Shaping a nanobody against a bacterial DUF2750 protein

This site on a bacterial DUF2750 domain-containing protein poses a mixed chemical problem. Aromatic and aliphatic side chains lie among polar and charged groups, across both helix and loop. A binder has to cover oily surface while replacing the hydrogen bonds that buried polar atoms would otherwise make with water.

Target sequence: MSQSASQAAIFYRDVESSKKVWTIKDSGGFPAPKNRDGIRAMPFWSSKSRAEIIIKTVKAYKGFEPVELDLNTFYNYWLKILKSHKQLVGINWSGKKAVGYDIPPEHIINWIDKIRDTKNI

Starting nanobody (VHH) sequence: DVQLVESGGGLVQAGGSLRLSCAASGFTSSSLFSYWGRQAPGKGREWVSGIIWDDGSTAYASSVKGRFTISRDNAKNTLYLQMNNLKPEDTALYYCARIYYSGTDRYREYWGQGTQVTVSS

Modelled complex:
Amino acid sequence: MSQSASQAAIFYRDVESSKKVWTIKDSGGFPAPKNRDGIRAMPFWSSKSRAEIIIKTVKAYKGFEPVELDLNTFYNYWLKILKSHKQLVGINWSGKKAVGYDIPPEHIINWIDKIRDTKNI
Amino acid sequence: DVQLVESGGGLVQAGGSLRLSCAASGFTSSSLFSYWGRQAPGKGREWVSGIIWDDGSTAYASSVKGRFTISRDNAKNTLYLQMNNLKPEDTALYYCARIYYSGTDRYREYWGQGTQVTVSS
């Protein structure tokens, strides 16, 4: 329904197909800014072009570079870190303010577990 | 300052074993996650294995699961990778990395320079 909900649905569809996600970093590392609720989220995108648009259009992210992650790196590395650190996953943030859905990493972990179980007998 | 130094690489025949080490020195910041990555000639970086430093939980890329074992020694501030049943496709520069949270709004990572592993057929 909402723009953020549509971007979230696209994230899951595209990541399931490509088995890749993108994030961004600069010399200071990977961002985890506070959202409106004061909770930190690390952003991920379902395509390189989505991440590149944010880098080009959002002043706070000028000078960042896109970082491609395969699904296994995303799952076994970042989702585990964010879960352990009790922080959210920002998915397909968009617009000049780079905002969108921020969800618990457990939701994405559970989703990946489901698609892996469907592929295994 | 933080320094990561890998060792234990070399030339080995297929089916053989090597044990890589990654000695850390410098700041004792809160390490969240440590990992091994590798880069084969002409290919992108591949995540191999990681460990949550606090509780010791581990994860492995599917290509090495069952053959490689990651471990850590807190007293020596050292990360290990035991590599068994090595295959020619395991030939790569192996590097270790640490992730910690800066306490501002960033996840930061440090890398070593890497140690070469060459597996002959």
């Amino acid at each position: 329904m909402s723009q953020s909900a549509s971007q979230a649905a696209i994230f899951y569809r595209d990541v399931e197909s490509s088995k890749k996600v993108w994030t961004i970093k600069d010399s200071g590392g990977f961002p985890a800014p506070k959202n409106r609720d004061g909770i930190r989220a690390m952003p991920f995108w379902s395509s390189k072009s989505r991440a590149e648009i944010i880098i080009k259009t959002v002043k706070a992210y000028k000078g960042f570079e896109p970082v491609e992650l395969d699904l296994n790196t995303f799952y076994n590395y970042w989702l585990k870190i964010l879960k352990s650190h009790k922080q959210l996953v920002g998915i397909n943030w968009s617009g000049k303010k780079a905002v969108g859905y921020d969800i618990p990493p457990e939701h994405i972990i559970n989703w990946i577990d489901k698609i892996r179980d469907t592929k295994n007998i | 300052d933080v320094q990561l130094v890998e060792s234990g690489g070399g030339l080995v025949q297929a089916g053989g074993s090597l044990r890589l080490s990654c000695a850390a020195s410098g700041f004792t910041s809160s390490s969240l996650f440590s990992y091994w990555g590798r880069q084969a000639p002409g290919k992108g970086r591949e995540w191999v294995s990681g460990i949550i430093w606090d509780d010791g939980s581990t994860a492995y890329a599917s290509s090495v699961k069952g053959r490689f074992t990651i471990s850590r020694d807190n007293a020596k501030n050292t990360l290990y990778l035991q590599m068994n049943n090595l295959k020619p496709e395991d030939t790569a520069l192996y590097y270790c990395a640490r992730i910690y949270y800066s306490g501002t709004d960033r996840y930061r990572e440090y890398w070593g320079q890497g140690t070469q592993v060459t597996v002959s057929s």

Every complex here is a computed model, and every outcome is a prediction from such models, not a measurement. Residues are numbered sequentially along each chain, not by an antibody scheme. Each mutant carries its swaps in the binder, starts from the running best and is compared with it.

What does D to G at position 105, in CDR3, do?

Result: The calculation favors it, and it becomes the running best. Glycine keeps the backbone hydrogen bond to target A32, and its flexibility may suit that pairing. Binder I52 and E109 gain packing on target S84 and Y77 respectively, while some contacts with target R40, M42 and N76 drop away.

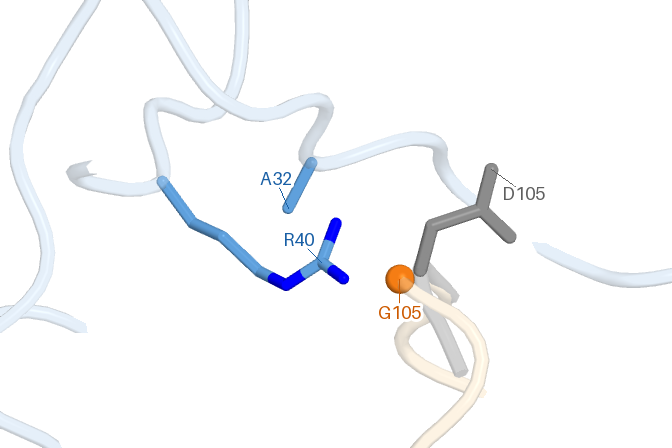
D to G at position 105, with the old residue in gray, the new in orange and target A32 and R40 in blue. Only one of the repeated predictions is pictured each time, with dashes for its possible hydrogen bonds; the text follows the consensus of the predictions, so the two can differ.

How does Y to H at position 107, in CDR3, fare?

Result: The swap is expected to hurt and is dropped. Tyrosine rests against target A32, W78, I81, L82 and H85, and hydrogen bonds to H85. Histidine retains the backbone bond to target F30 and finds a bond to Q87, but packs only against W78. Its smaller ring probably underfills this largely hydrophobic pocket.

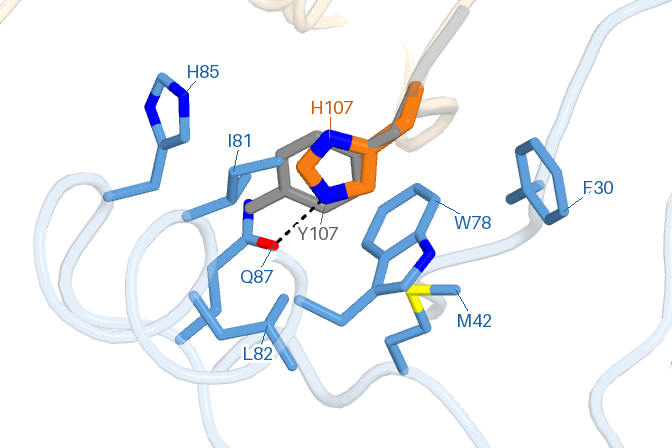
Y to H at position 107, with target F30, W78, I81, H85 and Q87.

What about I to L at position 52, in CDR2?

Result: The prediction is about the same, so isoleucine stays. Leucine keeps contact with target S84 but leaves K80. Binder D54 gains a hydrogen bond to S84, perhaps offset by lost packing of binder Y101 on target R40 and binder E109 on target Y77.

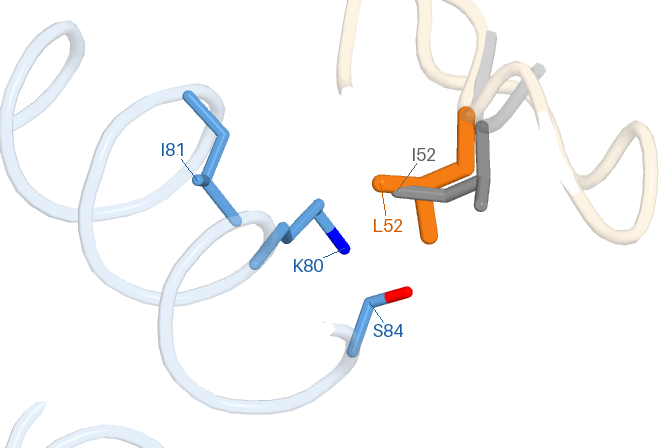
I to L at position 52, beside target K80, I81 and S84.

What follows from L to H at position 32 with Y to Q at position 35, both in CDR1?

Result: The pair is disfavored by the calculation and set aside. Binder L32 leans on target H85, whereas histidine finds no lasting partner. Glutamine still touches target Y77 and adds a hydrogen bond to it, but binder E109 loses its hold on that ring. Either swap could be responsible.

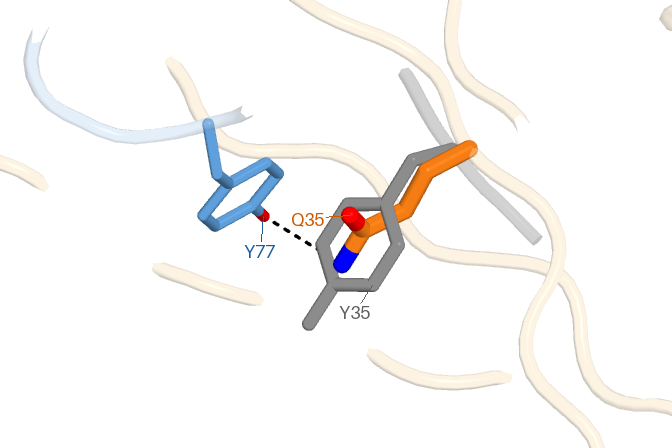
Y to Q at position 35, beside target Y77.

How does the calculation treat E to F at position 109, in CDR3?

Result: It disfavors the swap, and glutamate stays. Both side chains lie against target Y77, but phenylalanine cannot hydrogen bond to it, a likely cost. Binder R106 also loses its bond to the backbone of target G29.

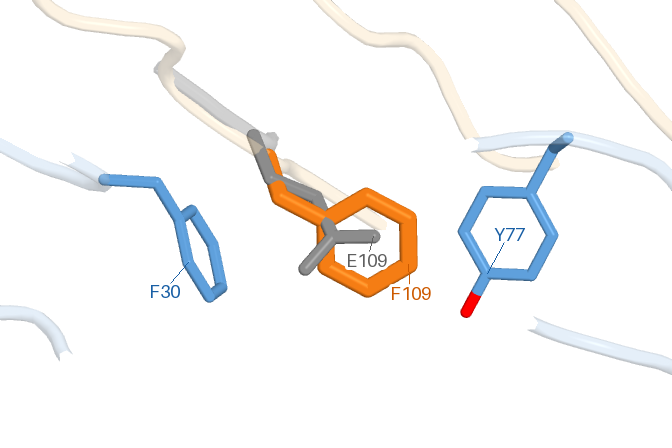
E to F at position 109, with target F30 and Y77.

What happens with Y to D at position 107?

Result: This is expected to hurt badly and is discarded. The model no longer places the binder reliably, so no new contacts can be read. A short, charged side chain is presumably a poor substitute for a ring among target W78, I81 and L82.

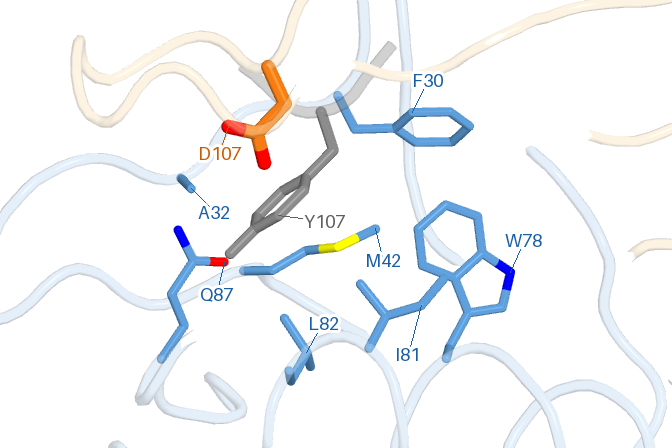
Y to D at position 107, near target W78, I81 and L82.

What about R to P at position 106 with E to Y at position 109, both in CDR3?

Result: The calculation strongly disfavors the pair, and the running best stands. Arginine makes a salt bridge with target D26, bonds to the G29 backbone and lies along G28, P31 and F64, while glutamate bonds to target Y77. The mutant has no dependable modeled arrangement. Proline may distort the loop, but the swaps cannot be judged separately.

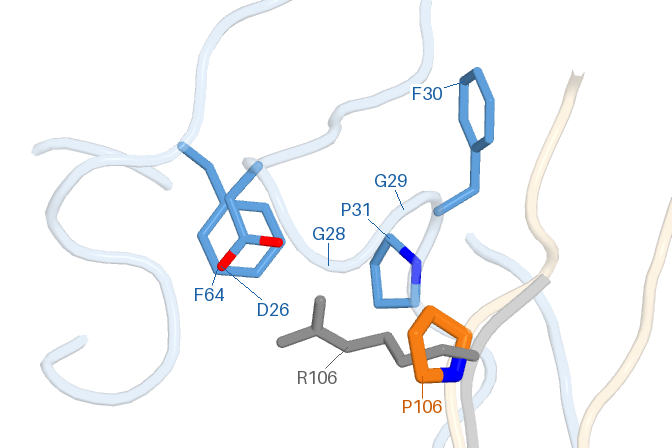
R to P at position 106, with target D26, G29, P31 and F64.

What comes of I to L at position 99 with G to E at position 105, both in CDR3?

Result: Together they are expected to hurt, and neither is kept. Leucine holds on to target W78 and I81 but loses Y77. Glutamate preserves the backbone bond to target A32 and adds a salt bridge to R40. Lost packing or reduced loop flexibility may outweigh that new charge pair.

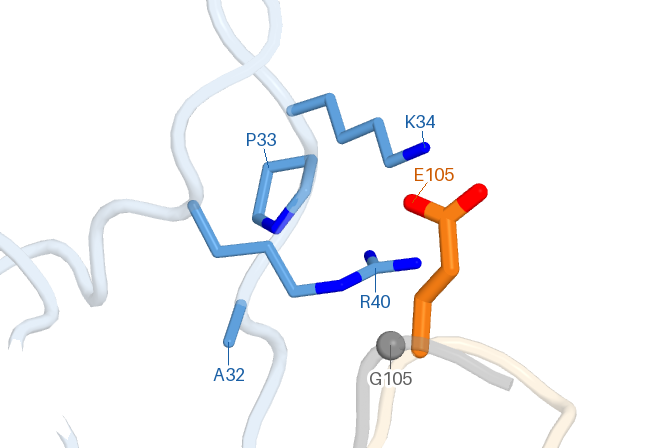
G to E at position 105, near target A32 and R40.

How do F to Y at position 33 and Y to L at position 35 fare together in CDR1?

Result: The pair is favored by the calculation, and both swaps join the running best. The ring at 33 still covers target Y77 and I81, and its new hydroxyl can reach the backbone of target N76 for a hydrogen bond. Leucine maintains the Y77 contact with less bulk. This mutant alone cannot divide the credit.

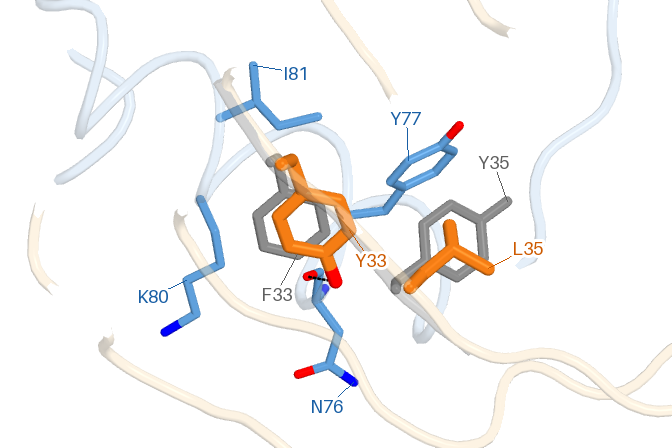
F to Y at position 33 and Y to L at position 35, with target N76, Y77 and I81.

What does R to Y at position 106 do?

Result: The calculation is about neutral, so arginine remains. Tyrosine trades the salt bridge with target D26 for a hydrogen bond and gives up the bond to G29. It spreads over target D26, G28 through P31, and F64, and this broader packing may compensate.

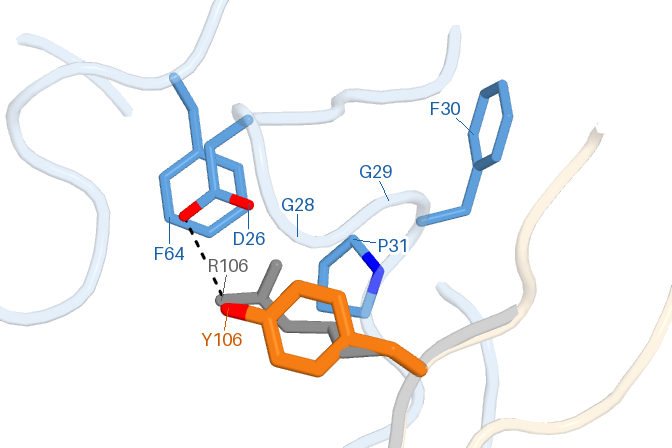
R to Y at position 106, with target D26, F30, P31 and F64.

What about R to G at position 106 with Y to F at position 107?

Result: This mutant is disfavored by the calculation and dropped. Glycine only grazes the target loop, with no salt bridge to D26. Phenylalanine keeps most of the pocket contacts but loses target H85. The bonds from binder Y101 to target R40 and binder G105 to target A32 also go, so the missing hydroxyl cannot be singled out.

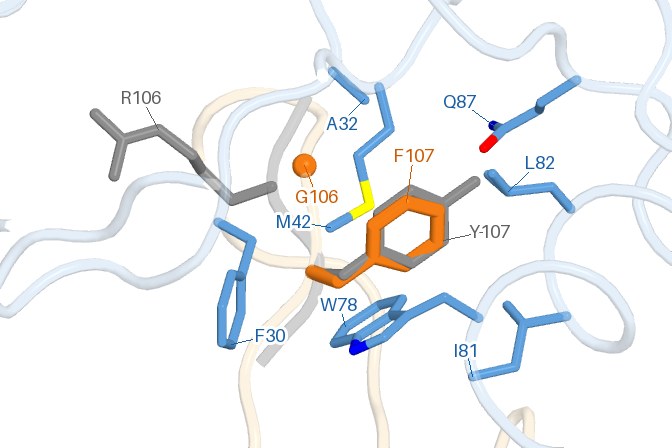
R to G at position 106 and Y to F at position 107, near target F30, A32, W78 and I81.

How does Y to H at position 107 fare with binder Y33 and L35 in place?

Result: It is expected to hurt greatly, and tyrosine stays. Histidine touches target W78 and H85 and bonds to Q87 and the F30 backbone. It gives up target A32, I81, L82 and the hydrogen bond to H85, again suggesting an underfilled pocket.

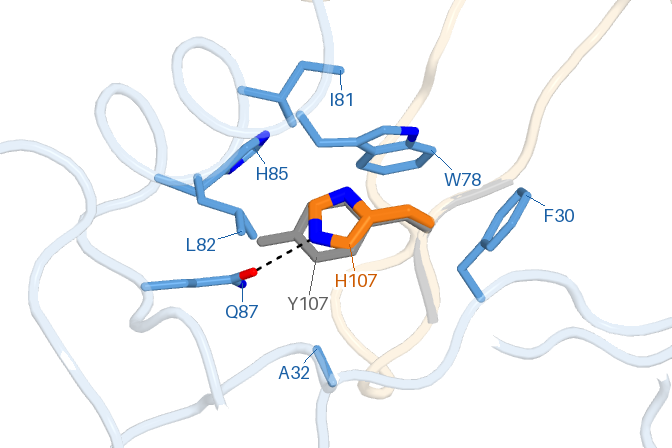
Y to H at position 107, with target W78, I81, L82, H85 and Q87.

How does I to L at position 52 fare in that same background?

Result: Here it is expected to help, and the mutant becomes the running best. Leucine now retains both target K80 and S84. Binder D54 gains packing and a hydrogen bond with S84, and binder L32 reaches target I81. The earlier neutral outcome suggests that this swap's value depends on its surroundings.

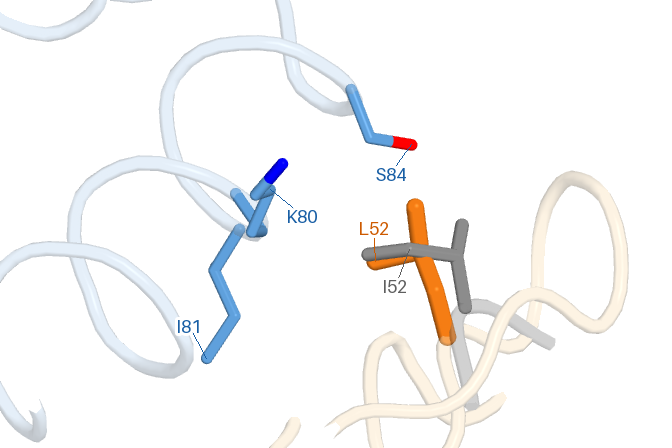
I to L at position 52, beside target K80, I81 and S84.

What happens with Y to R at position 107?

Result: The calculation heavily disfavors it, and it is not kept. Arginine preserves the backbone bond to target F30 but lies against only F30 and W78. CDR1 contacts shift too, with binder Y33 bonding to target S84 instead of N76. A flexible, charged chain seems unable to stand in for the ring.

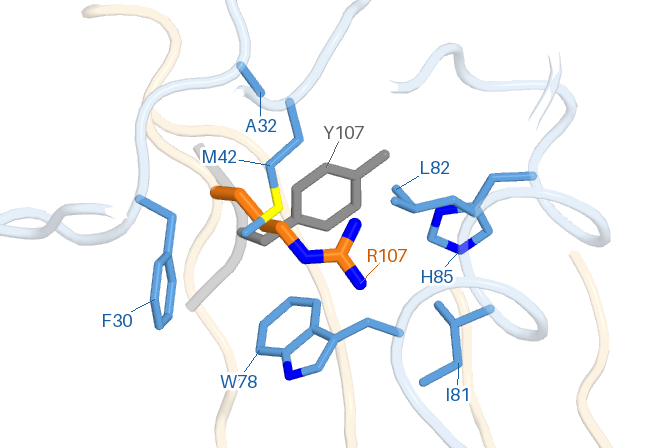
Y to R at position 107, with target F30, W78, I81 and H85.

And Y to D at position 107, now alongside binder Y33, L35 and L52?

Result: Once more it is expected to hurt severely, leaving the running best unchanged. No trustworthy placement of the binder emerges. The swaps made elsewhere apparently cannot make up for losing tyrosine's packing and offering the pocket a carboxylate.

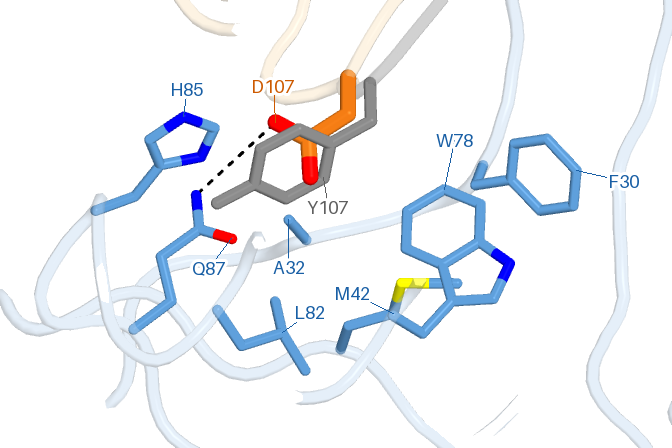
Y to D at position 107, near target W78, L82 and H85.

What does L to H at position 52 do?

Result: It is strongly disfavored by the calculation, so leucine stays. Histidine keeps target K80 but exchanges S84 for I81. A polar ring may fit this helix surface less well than an aliphatic chain, though the contacts do not explain so large a penalty.

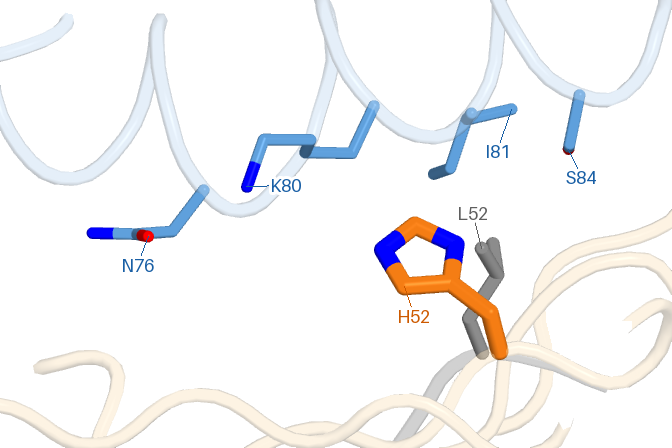
L to H at position 52, with target K80, I81 and S84.

What comes of G to R at position 105 with Y to I at position 107?

Result: The pair is expected to hurt a great deal and is discarded. The backbone bonds to target A32 and F30 survive, but arginine adds no contact, and isoleucine packs against only A32 and W78. Binder D54 and Y101 lose their bonds to target S84 and R40. Poor pocket filling is plausible, although arginine may contribute.

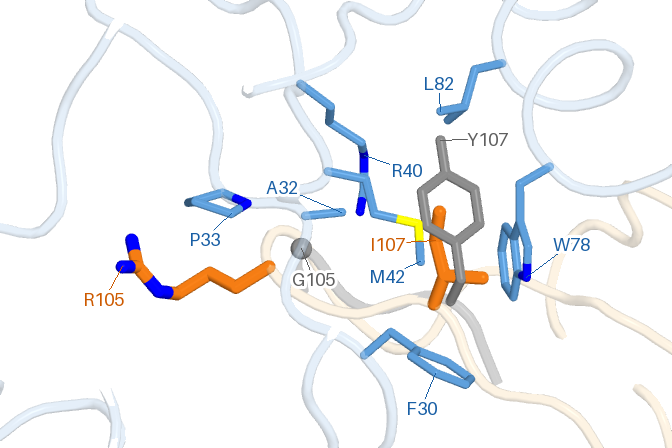
G to R at position 105 and Y to I at position 107, with target F30, A32, R40 and W78.

What about Y to F at position 33?

Result: The calculation disfavors it, and tyrosine is retained. Phenylalanine still covers target Y77 and I81 but cannot bond to the N76 backbone. Binder D54 and I99 also lose packing on target S84 and W78. This single swap suggests that the hydroxyl is useful, while the separate worth of binder L35 remains unknown.

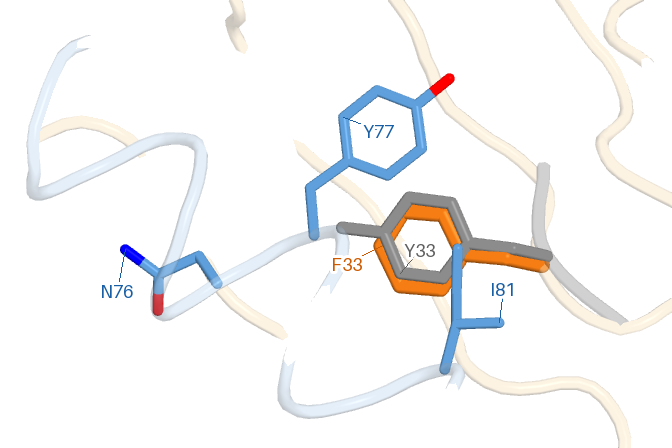
Y to F at position 33, with target N76, Y77 and I81.

The overall best design carries D to G at position 105, F to Y at position 33, Y to L at position 35 and I to L at position 52. The calculation favors it by a wide margin over the start and models its interface with confidence.

Final sequence: DVQLVESGGGLVQAGGSLRLSCAASGFTSSSLYSLWGRQAPGKGREWVSGILWDDGSTAYASSVKGRFTISRDNAKNTLYLQMNNLKPEDTALYYCARIYYSGTGRYREYWGQGTQVTVSS

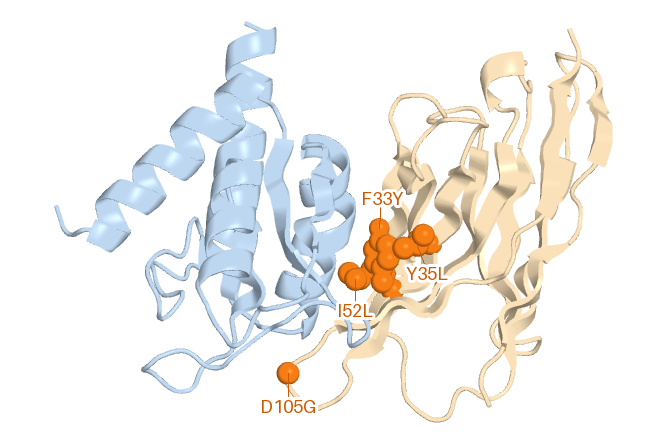
The whole final complex, with the target in pale blue, the binder in pale orange and side chains that differ from the start as orange spheres.

What does this target want from a binder? Above all, the predictions favor tyrosine at binder position 107, filling the space among target A32, W78, I81 and L82 and bonding to H85. They favor glycine at 105, where the backbone pairs with target A32. Position 106 accepts arginine or tyrosine, both large enough to cover the target loop and bond to D26. Binder I99 supplies hydrophobic packing, while binder Y101 and E109 offer hydrogen bonds to target R40 and Y77.

Along the target's helical surface, the favored arrangement has leucines at binder positions 32, 35 and 52, tyrosine at 33 bonding to the target N76 backbone, and binder D54 bonding to target S84. The predictions argue against smaller or charged residues at 107, histidine at 52, and phenylalanine in place of the hydrogen-bonding side chains at 33 and 109.